The target was a ricin B lectin domain-containing protein from Fusarium, and the binder was a 63-residue minibinder.

Target sequence: MSGATVTLNTPQDGDIMYTVQQNEFKEAEYGGEGNKTIFDWSFGPVMNQGCIDLNTYEIKITPTYNGIQAGTLDGSLKDGMGINLDLFTAKGSQRWYLKNGNEIWTNLDIKIVFDGSFQGDYKIMSF

Starting design: EDYNYKGVIANIFEFDEKSGKFVLTETLELSMDEFEIFFKEVSKEQREKKNKDKTYNYIPIKN

Computed backbone of the complex, before any changes:
Amino acid sequence: MSGATVTLNTPQDGDIMYTVQQNEFKEAEYGGEGNKTIFDWSFGPVMNQGCIDLNTYEIKITPTYNGIQAGTLDGSLKDGMGINLDLFTAKGSQRWYLKNGNEIWTNLDIKIVFDGSFQGDYKIMSF
Amino acid sequence: EDYNYKGVIANIFEFDEKSGKFVLTETLELSMDEFEIFFKEVSKEQREKKNKDKTYNYIPIKN
Repeated sequence: MSGATVTLNTPQDGDIMYTVQQNEFKEAEYGGEGNKTIFDWSFGPVMNQGCIDLNTYEIKITPTYNGIQAGTLDGSLKDGMGINLDLFTAKGSQRWYLKNGNEIWTNLDIKIVFDGSFQGDYKIMSF
Repeated sequence: EDYNYKGVIANIFEFDEKSGKFVLTETLELSMDEFEIFFKEVSKEQREKKNKDKTYNYIPIKN
């Protein structure tokens, strides 16, 4: 599946990890949307925009890595969700998970050109 | 991965609310030094939440 500037690959069966790779083509079309409870979280070169259904824990996340929007991941926070980065400018992974039954958390394990490494767990929001 | 590049072609896409799509608005050919400056300015704009309606494509130029 291709977006504006990248290809977002959905997980294989039984997996929760997406993979994003940089396109070699110059042109693409890309859209995003959200509903339910909306969040907009940033840390360093990473921005996560999305929404969560507080009744089902279905979650949609559009992560941006230093200006590159990876596309929209759609999964269950109960199962967790993640993305492997295989971009010219960014390598590693980001994962999202439920903590304490009411918190969206993320784990960063990424390297970004010119910005160094980002490793750690961060709370995106309480609900 | 080989990082022996003389530069980067940077393609800038802006979100067009009428079409609901990101459209190519600018293409720059940058040396690696110019790319680092450009990349860091994008990082600043993201931290300031001034580039939510933009996205980028970077194509390395091999030697």

Every structure and every change in binding described here was computed, and no measurement has confirmed any of them.

## Trial 1: phenylalanine 22 to tyrosine

The first candidate carried a single mutation, phenylalanine 22 to tyrosine, on the binder's second strand. In the starting design, Phe22 paired backbone to backbone with the target's Tyr30 and packed its ring against Tyr30 and Gln69.

The complex between the target and the Tyr22 variant was predicted to bind about as tightly as the starting design, which therefore remained the incumbent. In the model, Tyr22 packed on the target's Ala4 and its side chain hydrogen-bonded to Gln69, while the backbone pairing with Tyr30 was no longer seen. The new polar contact may have roughly paid for what was lost, since tyrosine keeps the aromatic ring and adds a hydroxyl.

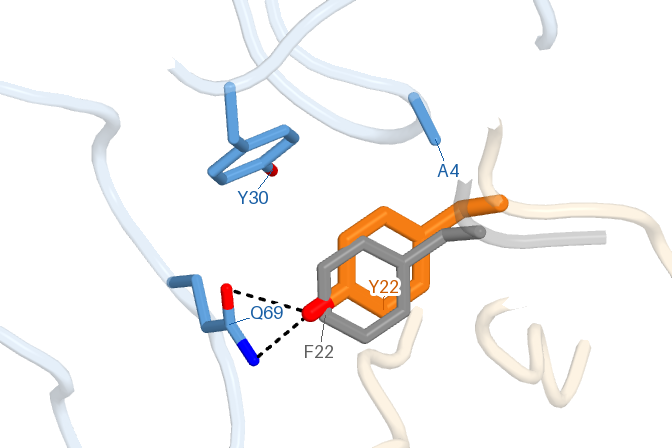
Close-up of phenylalanine 22 to tyrosine, with the old side chain in gray, the new one in orange and the target's Ala4, Tyr30 and Gln69 in blue. Here and below, any dashes link polar atoms that lie close in one sampled model; the description keeps to bonds found in a majority of the models.

## Trial 2: glutamate 1 to asparagine

The next candidate changed the binder's first residue, glutamate 1 to asparagine. This position lies in a loop at the chain's start, and Glu1 had no steady contact with the target.

Predicted affinity for the target was maintained relative to the incumbent, and the starting design stayed in place. Asn1 found no lasting contact either. Removing a negative charge here probably mattered little because the residue sits away from the interface.

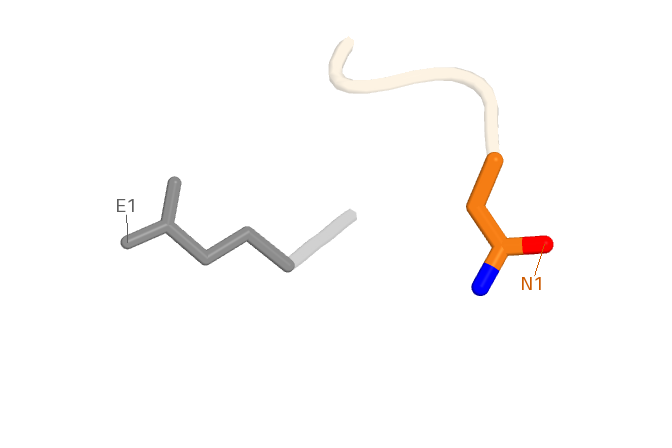
Close-up of glutamate 1 to asparagine, with the old binder laid onto the new pose and no target residue close enough to be drawn.

## Trial 3: serine 43 to tyrosine

This candidate carried serine 43 to tyrosine, on the binder's helix. Ser43 was a small residue whose side chain hydrogen-bonded to the target's Asn66.

The binder was likely tighter than the incumbent, so the Tyr43 design was carried forward as the new one. Tyr43 gave up the serine's hydrogen bond and instead packed across the target's Gly44, Pro45 and Asn66. A plausible reason is size: a large aromatic side chain can cover loop surface that serine is too short to reach.

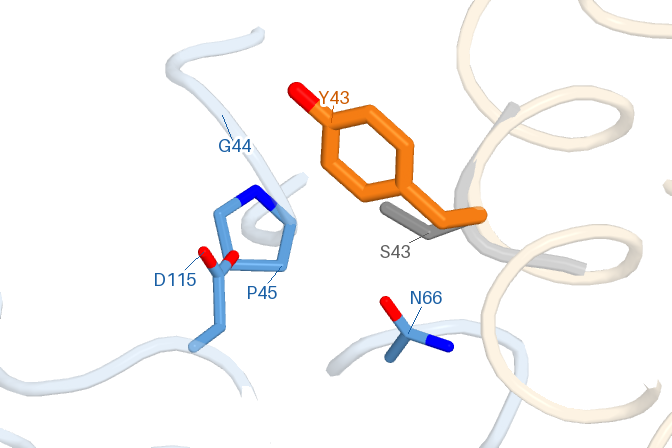
Close-up of serine 43 to tyrosine, with the target's Gly44, Pro45, Asn66 and Asp115 drawn.

## Trial 4: arginine 47 to isoleucine

With Tyr43 in place, the following candidate changed arginine 47 to isoleucine, one helical turn further along. Arg47 only grazed the target's Gly44.

The complex with the Ile47 variant was predicted to bind less tightly than the incumbent, and the mutation was dropped. Ile47 made the same glancing contact with Gly44, so the contacts themselves don't account for the loss. One possibility is that a greasy side chain gains little where it has almost nothing to cover, whereas a polar one is at ease near water.

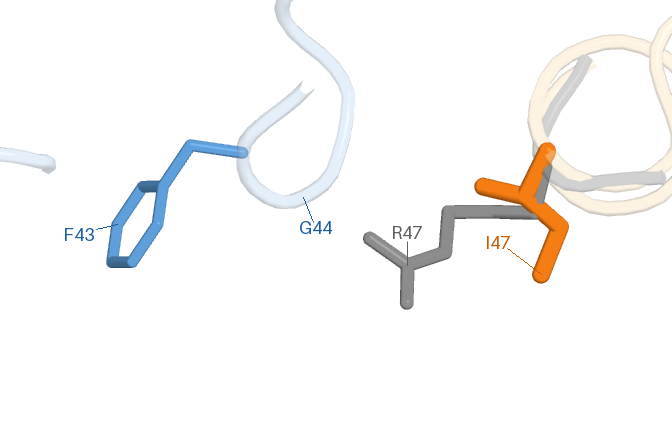
Close-up of arginine 47 to isoleucine, with the target's Phe43 and Gly44 drawn.

## Trial 5: phenylalanine 39 to tyrosine

Here the mutation was phenylalanine 39 to tyrosine, near the middle of the helix's contact surface. Phe39 packed on the target's Asn66, Thr89, Ile112, Val113 and Phe114, and its backbone hydrogen-bonded to Asn66.

Predicted affinity held level with the incumbent, which was kept. Tyr39 preserved the backbone hydrogen bond and most of the packing, though its contact with Thr89 disappeared. Its side chain also hydrogen-bonded to the backbone of Val113 and to Asp115, and the binder's Val42 came to rest on Asn66. The added polar contacts probably came at a cost that cancelled their benefit, as often happens when a hydroxyl is placed in a largely nonpolar contact.

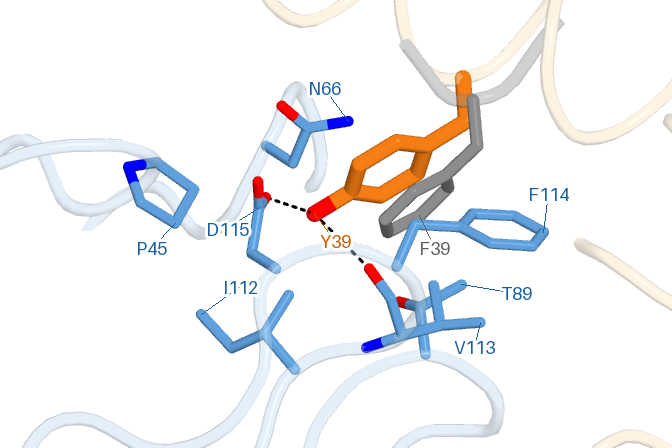
Close-up of phenylalanine 39 to tyrosine, with the target's Pro45, Asn66, Thr89, Ile112, Val113, Phe114 and Asp115 drawn.

## Trial 6: phenylalanine 22 to isoleucine, with glutamate 36 to lysine

This candidate combined two mutations: phenylalanine 22 to isoleucine on the second strand and glutamate 36 to lysine on the helix. In the incumbent, Phe22 packed on the target's Ala4, and Glu36 lay against Phe114.

The binder was likely looser than the incumbent, and neither mutation was kept. Ile22 still touched Ala4 and also reached Tyr30, while Lys36 stayed against Phe114. Nothing in these contacts explains the drop. Because the two changes came together, the loss can't be assigned to either the missing aromatic ring or the reversed charge.

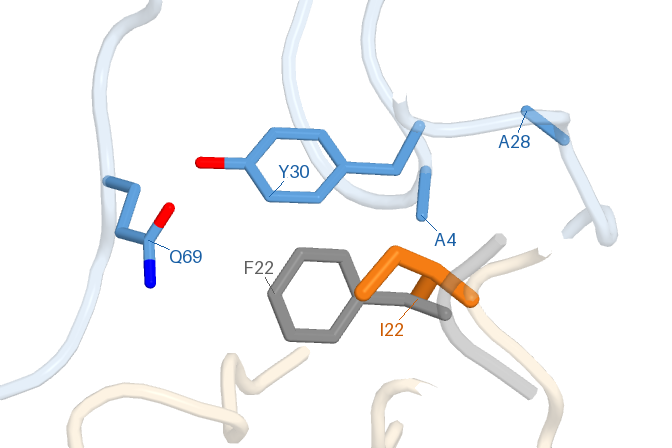
Close-up of phenylalanine 22 to isoleucine, with the target's Ala4, Ala28, Tyr30 and Gln69 drawn.

## Trial 7: phenylalanine 13 to aspartate

The mutation in this candidate was phenylalanine 13 to aspartate, on the binder's first strand. Phe13 packed its ring on the target's Thr5.

The complex with the Asp13 variant was predicted to bind far less tightly than the incumbent, which stayed as it was. The model didn't settle on a trustworthy placement for this variant, so no new contacts can be read from it. The likeliest reason is the exchange of a large nonpolar ring for a short, negatively charged side chain that can't replace its packing.

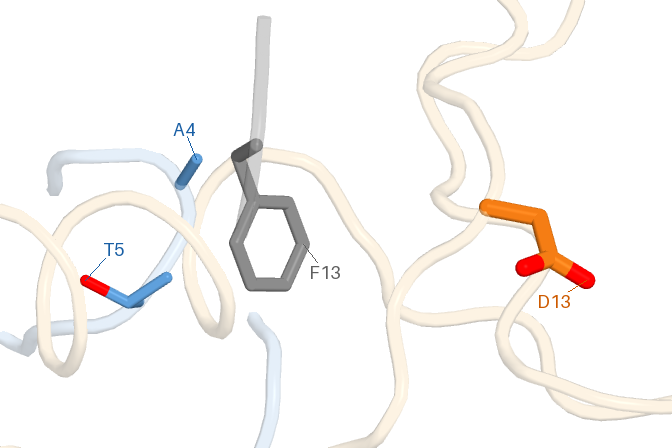
Close-up of phenylalanine 13 to aspartate, with the variant laid onto the earlier design's pose and the target's Ala4 and Thr5 drawn.

## Trial 8: phenylalanine 22 to glutamate, with glutamine 46 to glutamate

Two mutations arrived together again: phenylalanine 22 to glutamate and glutamine 46 to glutamate. Phe22 packed on the target's Ala4. Gln46, on the helix, had a richer role, its side chain hydrogen-bonding to the backbone of Pro45, Asn66 and Gly67 while packing on Met47 and Asn66.

Affinity was predicted to fall sharply against the incumbent, and both mutations were discarded. Glu22 packed on Ala4 and Tyr30 and hydrogen-bonded to the backbone of Ala4. Glu46 kept its side-chain hydrogen bond to the backbone of Gly67 but lost those to Pro45 and Asn66, and Tyr43 no longer packed on Asn66. The trimmed hydrogen bonding at position 46 may have contributed, but the pairing leaves the share of each mutation unknown.

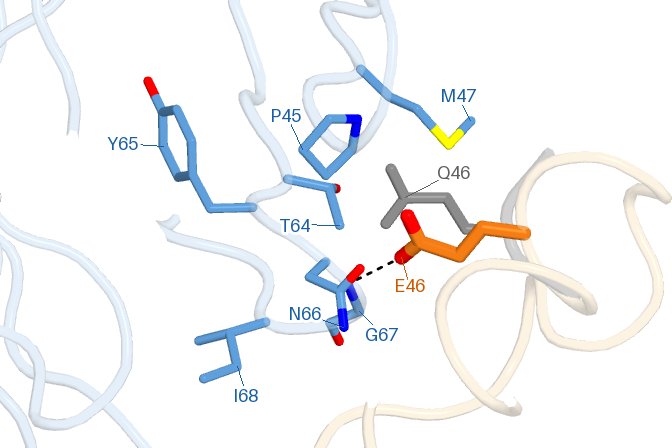
Close-up of glutamine 46 to glutamate, with the target's Pro45, Met47, Thr64, Tyr65, Asn66, Gly67 and Ile68 drawn.

## Trial 9: glutamine 46 to leucine

This candidate tested position 46 alone, with glutamine 46 to leucine. The residue being replaced was the same Gln46, bonded to the backbone of the target's Pro45, Asn66 and Gly67.

The binder was likely much looser than the incumbent, so Gln46 stayed. Leu46 packed on Asn66 and Gly67 but could form no side-chain hydrogen bonds. Elsewhere, Tyr43 lost its packing on Asn66, Lys49 its salt bridge with the target's Asp40, and Lys52 its backbone hydrogen bond to Gln69. New packing by Phe22 on Gln69 and Val42 on Asn66 evidently didn't make up for this. The simplest inference is that a nonpolar side chain leaves the polar loop backbone unsatisfied.

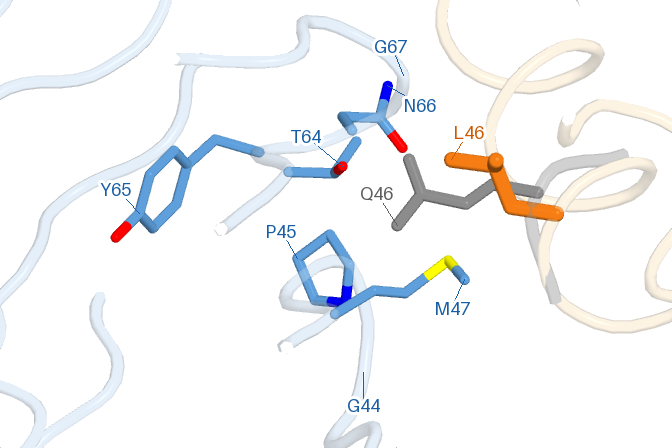
Close-up of glutamine 46 to leucine, with the target's Gly44, Pro45, Met47, Thr64, Tyr65, Asn66 and Gly67 drawn.

## Trial 10: methionine 32 to phenylalanine

The next mutation was methionine 32 to phenylalanine, near the start of the helix. Met32 made only a marginal contact with the target's Phe114.

The complex with the Phe32 variant was predicted to bind less tightly than the incumbent, and methionine was retained. Phe32 actually packed more fully on Phe114, so the direct contacts point the wrong way and don't explain the result. Perhaps the bulkier, stiffer ring was harder to accommodate than flexible methionine, but the model shows no clear cause.

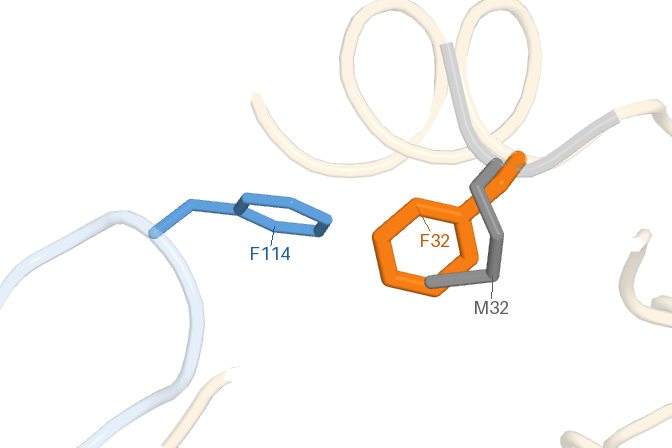
Close-up of methionine 32 to phenylalanine, with the target's Phe114 drawn.

## Trial 11: threonine 55 to valine

Threonine 55 to valine was a modest change in shape on the binder's third strand. Thr55 packed on the target's Thr5, and its side chain hydrogen-bonded to the backbone of Gln69.

Predicted affinity dropped by a large margin relative to the incumbent, which kept its threonine. Val55 packed on Tyr30 and Gln69 without a side-chain hydrogen bond. The neighbors shifted too: Phe13 moved from Thr5 to Tyr30, Phe22 left Ala4, and Tyr43 exchanged its packing on Asn66 for a backbone hydrogen bond to the same residue, while Val42 packed there. Since valine is close to threonine in size but lacks the hydroxyl, the lost polar contact is the likeliest source of the trouble.

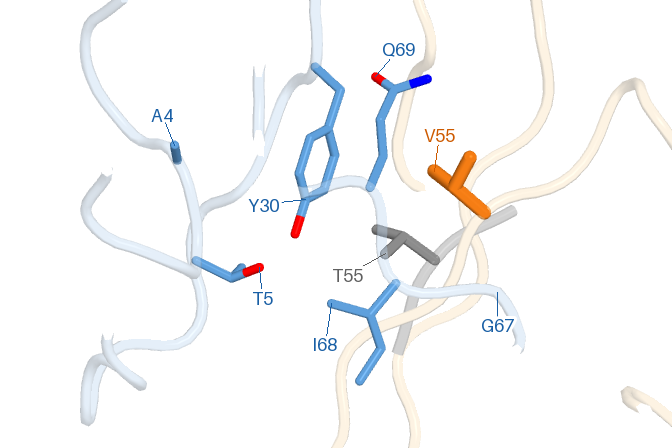
Close-up of threonine 55 to valine, with the target's Ala4, Thr5, Tyr30, Gly67, Ile68 and Gln69 drawn.

## Trial 12: glutamine 46 to phenylalanine

Position 46 came up again, this time as glutamine 46 to phenylalanine. The incumbent's Gln46 still held the backbone of the target's Pro45, Asn66 and Gly67 through its side chain.

The binder was likely far looser than the incumbent, and the mutation went no further. Phe46 packed on Pro45, Val46 and Met47, a fair amount of nonpolar contact. However, the side-chain hydrogen bonds were gone, along with Lys49's salt bridge to Asp40 and the backbone hydrogen bonds from Phe39 to Asn66 and from Lys54 to Gln69. As with leucine, greasy contact seems a poor substitute for polar contact here.

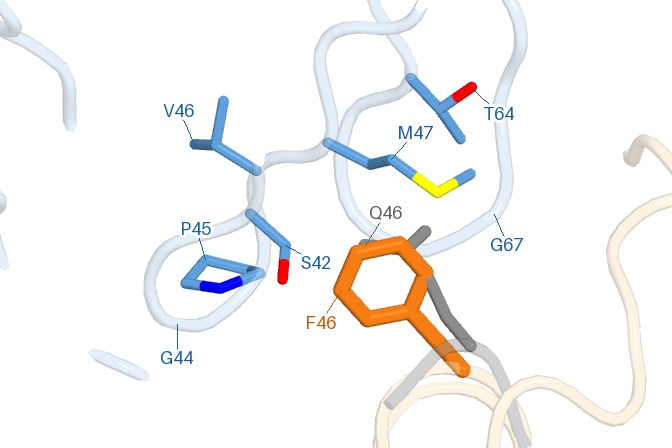
Close-up of glutamine 46 to phenylalanine, with the target's Ser42, Gly44, Pro45, Val46, Met47, Thr64 and Gly67 drawn.

## Trial 13: tyrosine 58 to methionine

This candidate carried tyrosine 58 to methionine, on the third strand. Tyr58 packed on the target's Ile68, Phe88 and Thr89, and its backbone hydrogen-bonded to Gln22.

The complex with the Met58 variant was predicted to bind less tightly than the incumbent, so the tyrosine remained. Met58 kept the backbone hydrogen bond but packed only on Thr89. On the helix, Phe39 lost its backbone hydrogen bond to Asn66 and Tyr43 its packing there. The probable reason is that methionine lacks the broad aromatic face that had covered Ile68 and Phe88.

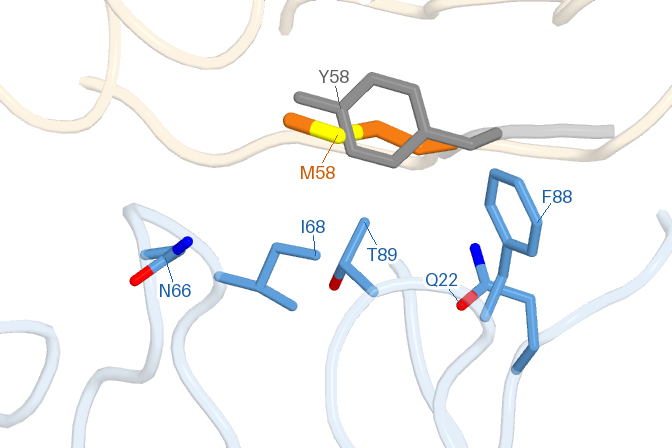
Close-up of tyrosine 58 to methionine, with the target's Gln22, Asn66, Ile68, Phe88 and Thr89 drawn.

## Trial 14: asparagine 57 to methionine

One residue earlier on the same strand, the mutation was asparagine 57 to methionine. In the incumbent, Asn57 packed on the target's Thr5 and Gln22.

Predicted affinity was unchanged against the incumbent, which stayed in place. Met57 held both contacts and extended to Asn23 and Phe25. The longer nonpolar side chain reached more of the target, but that may have been offset by the cost of exposing it in a partly polar setting.

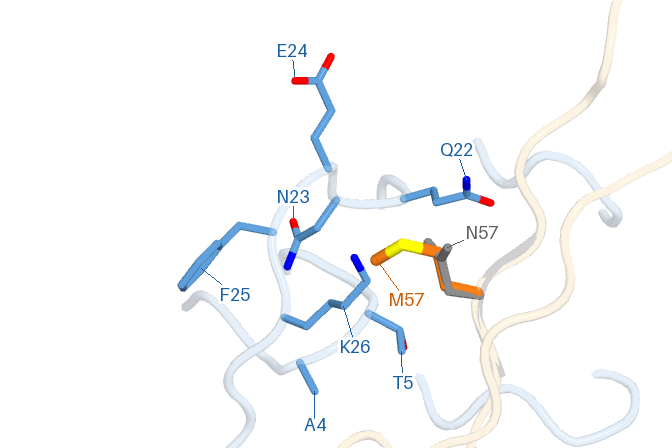
Close-up of asparagine 57 to methionine, with the target's Ala4, Thr5, Gln22, Asn23, Glu24, Phe25 and Lys26 drawn.

## Trial 15: phenylalanine 35 to isoleucine, with tyrosine 58 to lysine

This candidate paired phenylalanine 35 to isoleucine on the helix with tyrosine 58 to lysine on the third strand. Phe35 packed on the target's Phe88 and Phe114. Tyr58 lay beside it, covering Ile68, Phe88 and Thr89.

The binder was likely far looser than the incumbent, and both residues were left as they had been. The predicted placement was too uncertain to describe any new contacts. Both mutations removed aromatic rings from around Phe88, and one added a positive charge, which plausibly weakened a nonpolar cluster. Their separate effects can't be told apart.

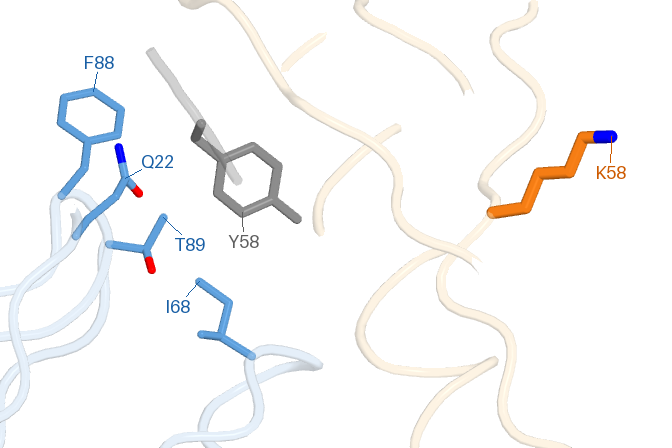
Close-up of tyrosine 58 to lysine, with the variant laid onto the earlier design's pose and the target's Gln22, Ile68, Phe88 and Thr89 drawn.

## Trial 16: glutamine 46 to proline

Glutamine 46 to proline was another mutation at the helix position that bonded to the backbone of the target's Pro45, Asn66 and Gly67.

The complex with the Pro46 variant was predicted to bind far less tightly than the incumbent, and glutamine was kept once more. Pro46 had no steady contact with the target. Lys49 lost its salt bridge with Asp40, although Phe22 gained packing on Gln69. Proline can't make glutamine's side-chain hydrogen bonds, and it is also known to disrupt helices, so both effects may have been at work.

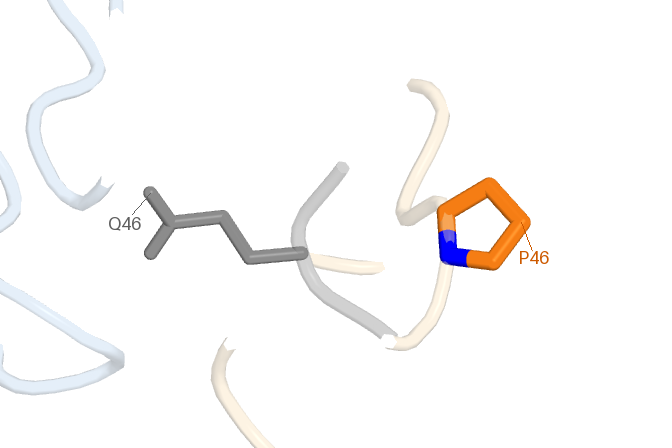
Close-up of glutamine 46 to proline, with the old binder laid onto the new pose and no target residue close enough to be drawn.

## Trial 17: arginine 47 to glutamine, with lysine 52 to leucine

Two mutations were made together: arginine 47 to glutamine on the helix and lysine 52 to leucine in the loop that follows. Arg47 only brushed the target's Gly44. Lys52 contributed a backbone hydrogen bond to Gln69.

Affinity was predicted to increase over the incumbent, and the design with Tyr43, Gln47 and Leu52 became the new one. Gln47's side chain hydrogen-bonded to the backbone of Gly44. Leu52 kept the backbone hydrogen bond to Gln69 and added packing on Met47. Each change matched its surroundings, polar against backbone and nonpolar against methionine, but neither was tried alone in this form, so the gain belongs to the pair.

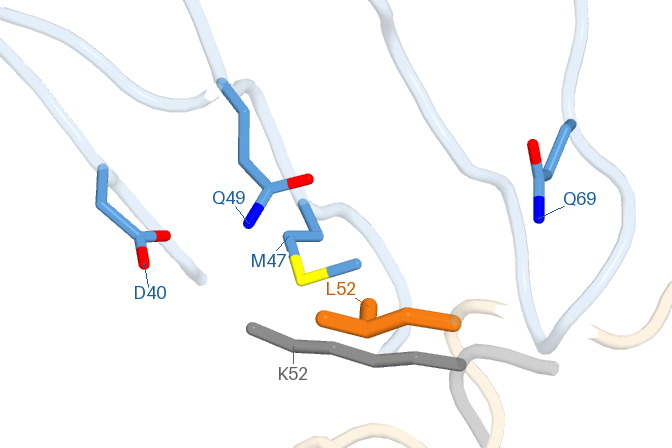
Close-up of lysine 52 to leucine, with the target's Asp40, Met47, Gln49 and Gln69 drawn.

## Trial 18: tyrosine 43 to arginine

The last candidate returned to position 43, with tyrosine 43 to arginine. Tyr43 packed on the target's Gly44, Pro45 and Asn66.

The binder was likely tighter than the incumbent, and Arg43 was adopted. It still packed on Pro45 and Asn66, and it added a side-chain hydrogen bond to Asn66 and a salt bridge with Asp115. Nearby, Met32 packed on Phe114, Gln46 moved its packing from Asn66 to Thr64, and Lys50 packed on Met47, while Lys49 lost its salt bridge with Asp40. The likely reason is that arginine is long enough to keep much of the tyrosine's coverage while its positive charge meets the negative Asp115.

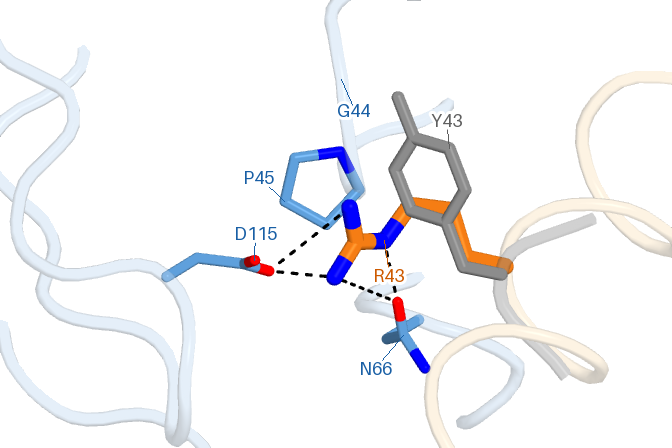
Close-up of tyrosine 43 to arginine, with the target's Gly44, Pro45, Asn66 and Asp115 drawn.

## What this target wants from a binder

The best design of the run was the last one adopted, with Arg43, Gln47 and Leu52 in place of the original serine, arginine and lysine. It was predicted to bind far more tightly than the starting design.

Final design: EDYNYKGVIANIFEFDEKSGKFVLTETLELSMDEFEIFFKEVRKEQQEKKNLDKTYNYIPIKN

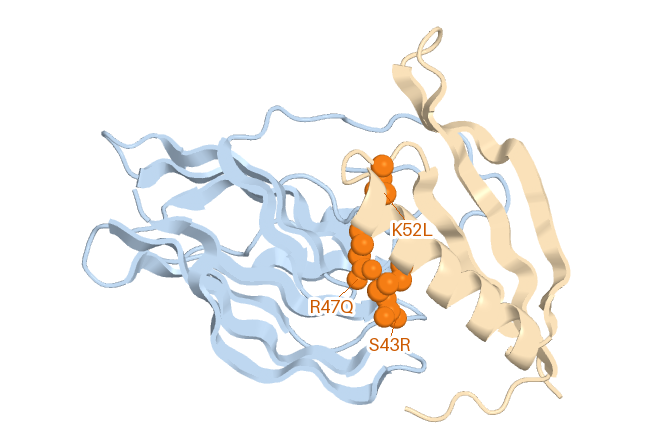
The whole final complex, with the target in pale blue, the binder in pale orange and the side chains that differ from the starting design as orange spheres.

The predictions favor aromatic side chains around the target's Phe88 and Phe114. Binder residues Phe35, Phe39 and Tyr58 fill that region. Replacing Tyr58 with methionine weakened predicted binding, and losing the rings at 35 and 58 together was far worse. Position 39 accepted tyrosine as readily as phenylalanine. More bulk is not automatically better, though, since phenylalanine at position 32 was predicted to hurt despite touching Phe114.

Along the target's loops around Pro45 and Asn66 to Gly67, the predictions favor a neutral, polar side chain at position 46. Glutamine reaches several backbone groups there. Leucine, phenylalanine and proline were each much worse, and glutamate was too, although it was tested only alongside a change at position 22.

Position 43 rewards reach: tyrosine improved on serine, and arginine improved on tyrosine, probably by adding charge pairing with Asp115. At position 47, isoleucine was unfavorable, while glutamine appeared in a better design together with Leu52, so the credit for that step remains shared.

On the strand side, Phe13 should stay nonpolar rather than become acidic, and Thr55 should keep its hydroxyl. Position 22 tolerated tyrosine, but isoleucine and glutamate appeared only in weaker double mutants, which leaves their own effects open. Positions 1 and 57 were forgiving in the single changes tried, so they offer room for other needs.

Overall, the predictions favor aromatic packing on the phenylalanines, polar side chains facing the loop backbone and a long positive residue near Asp115. They advise against putting greasy side chains where the target's backbone needs a hydrogen-bonding partner, or a negative charge where a ring is packed.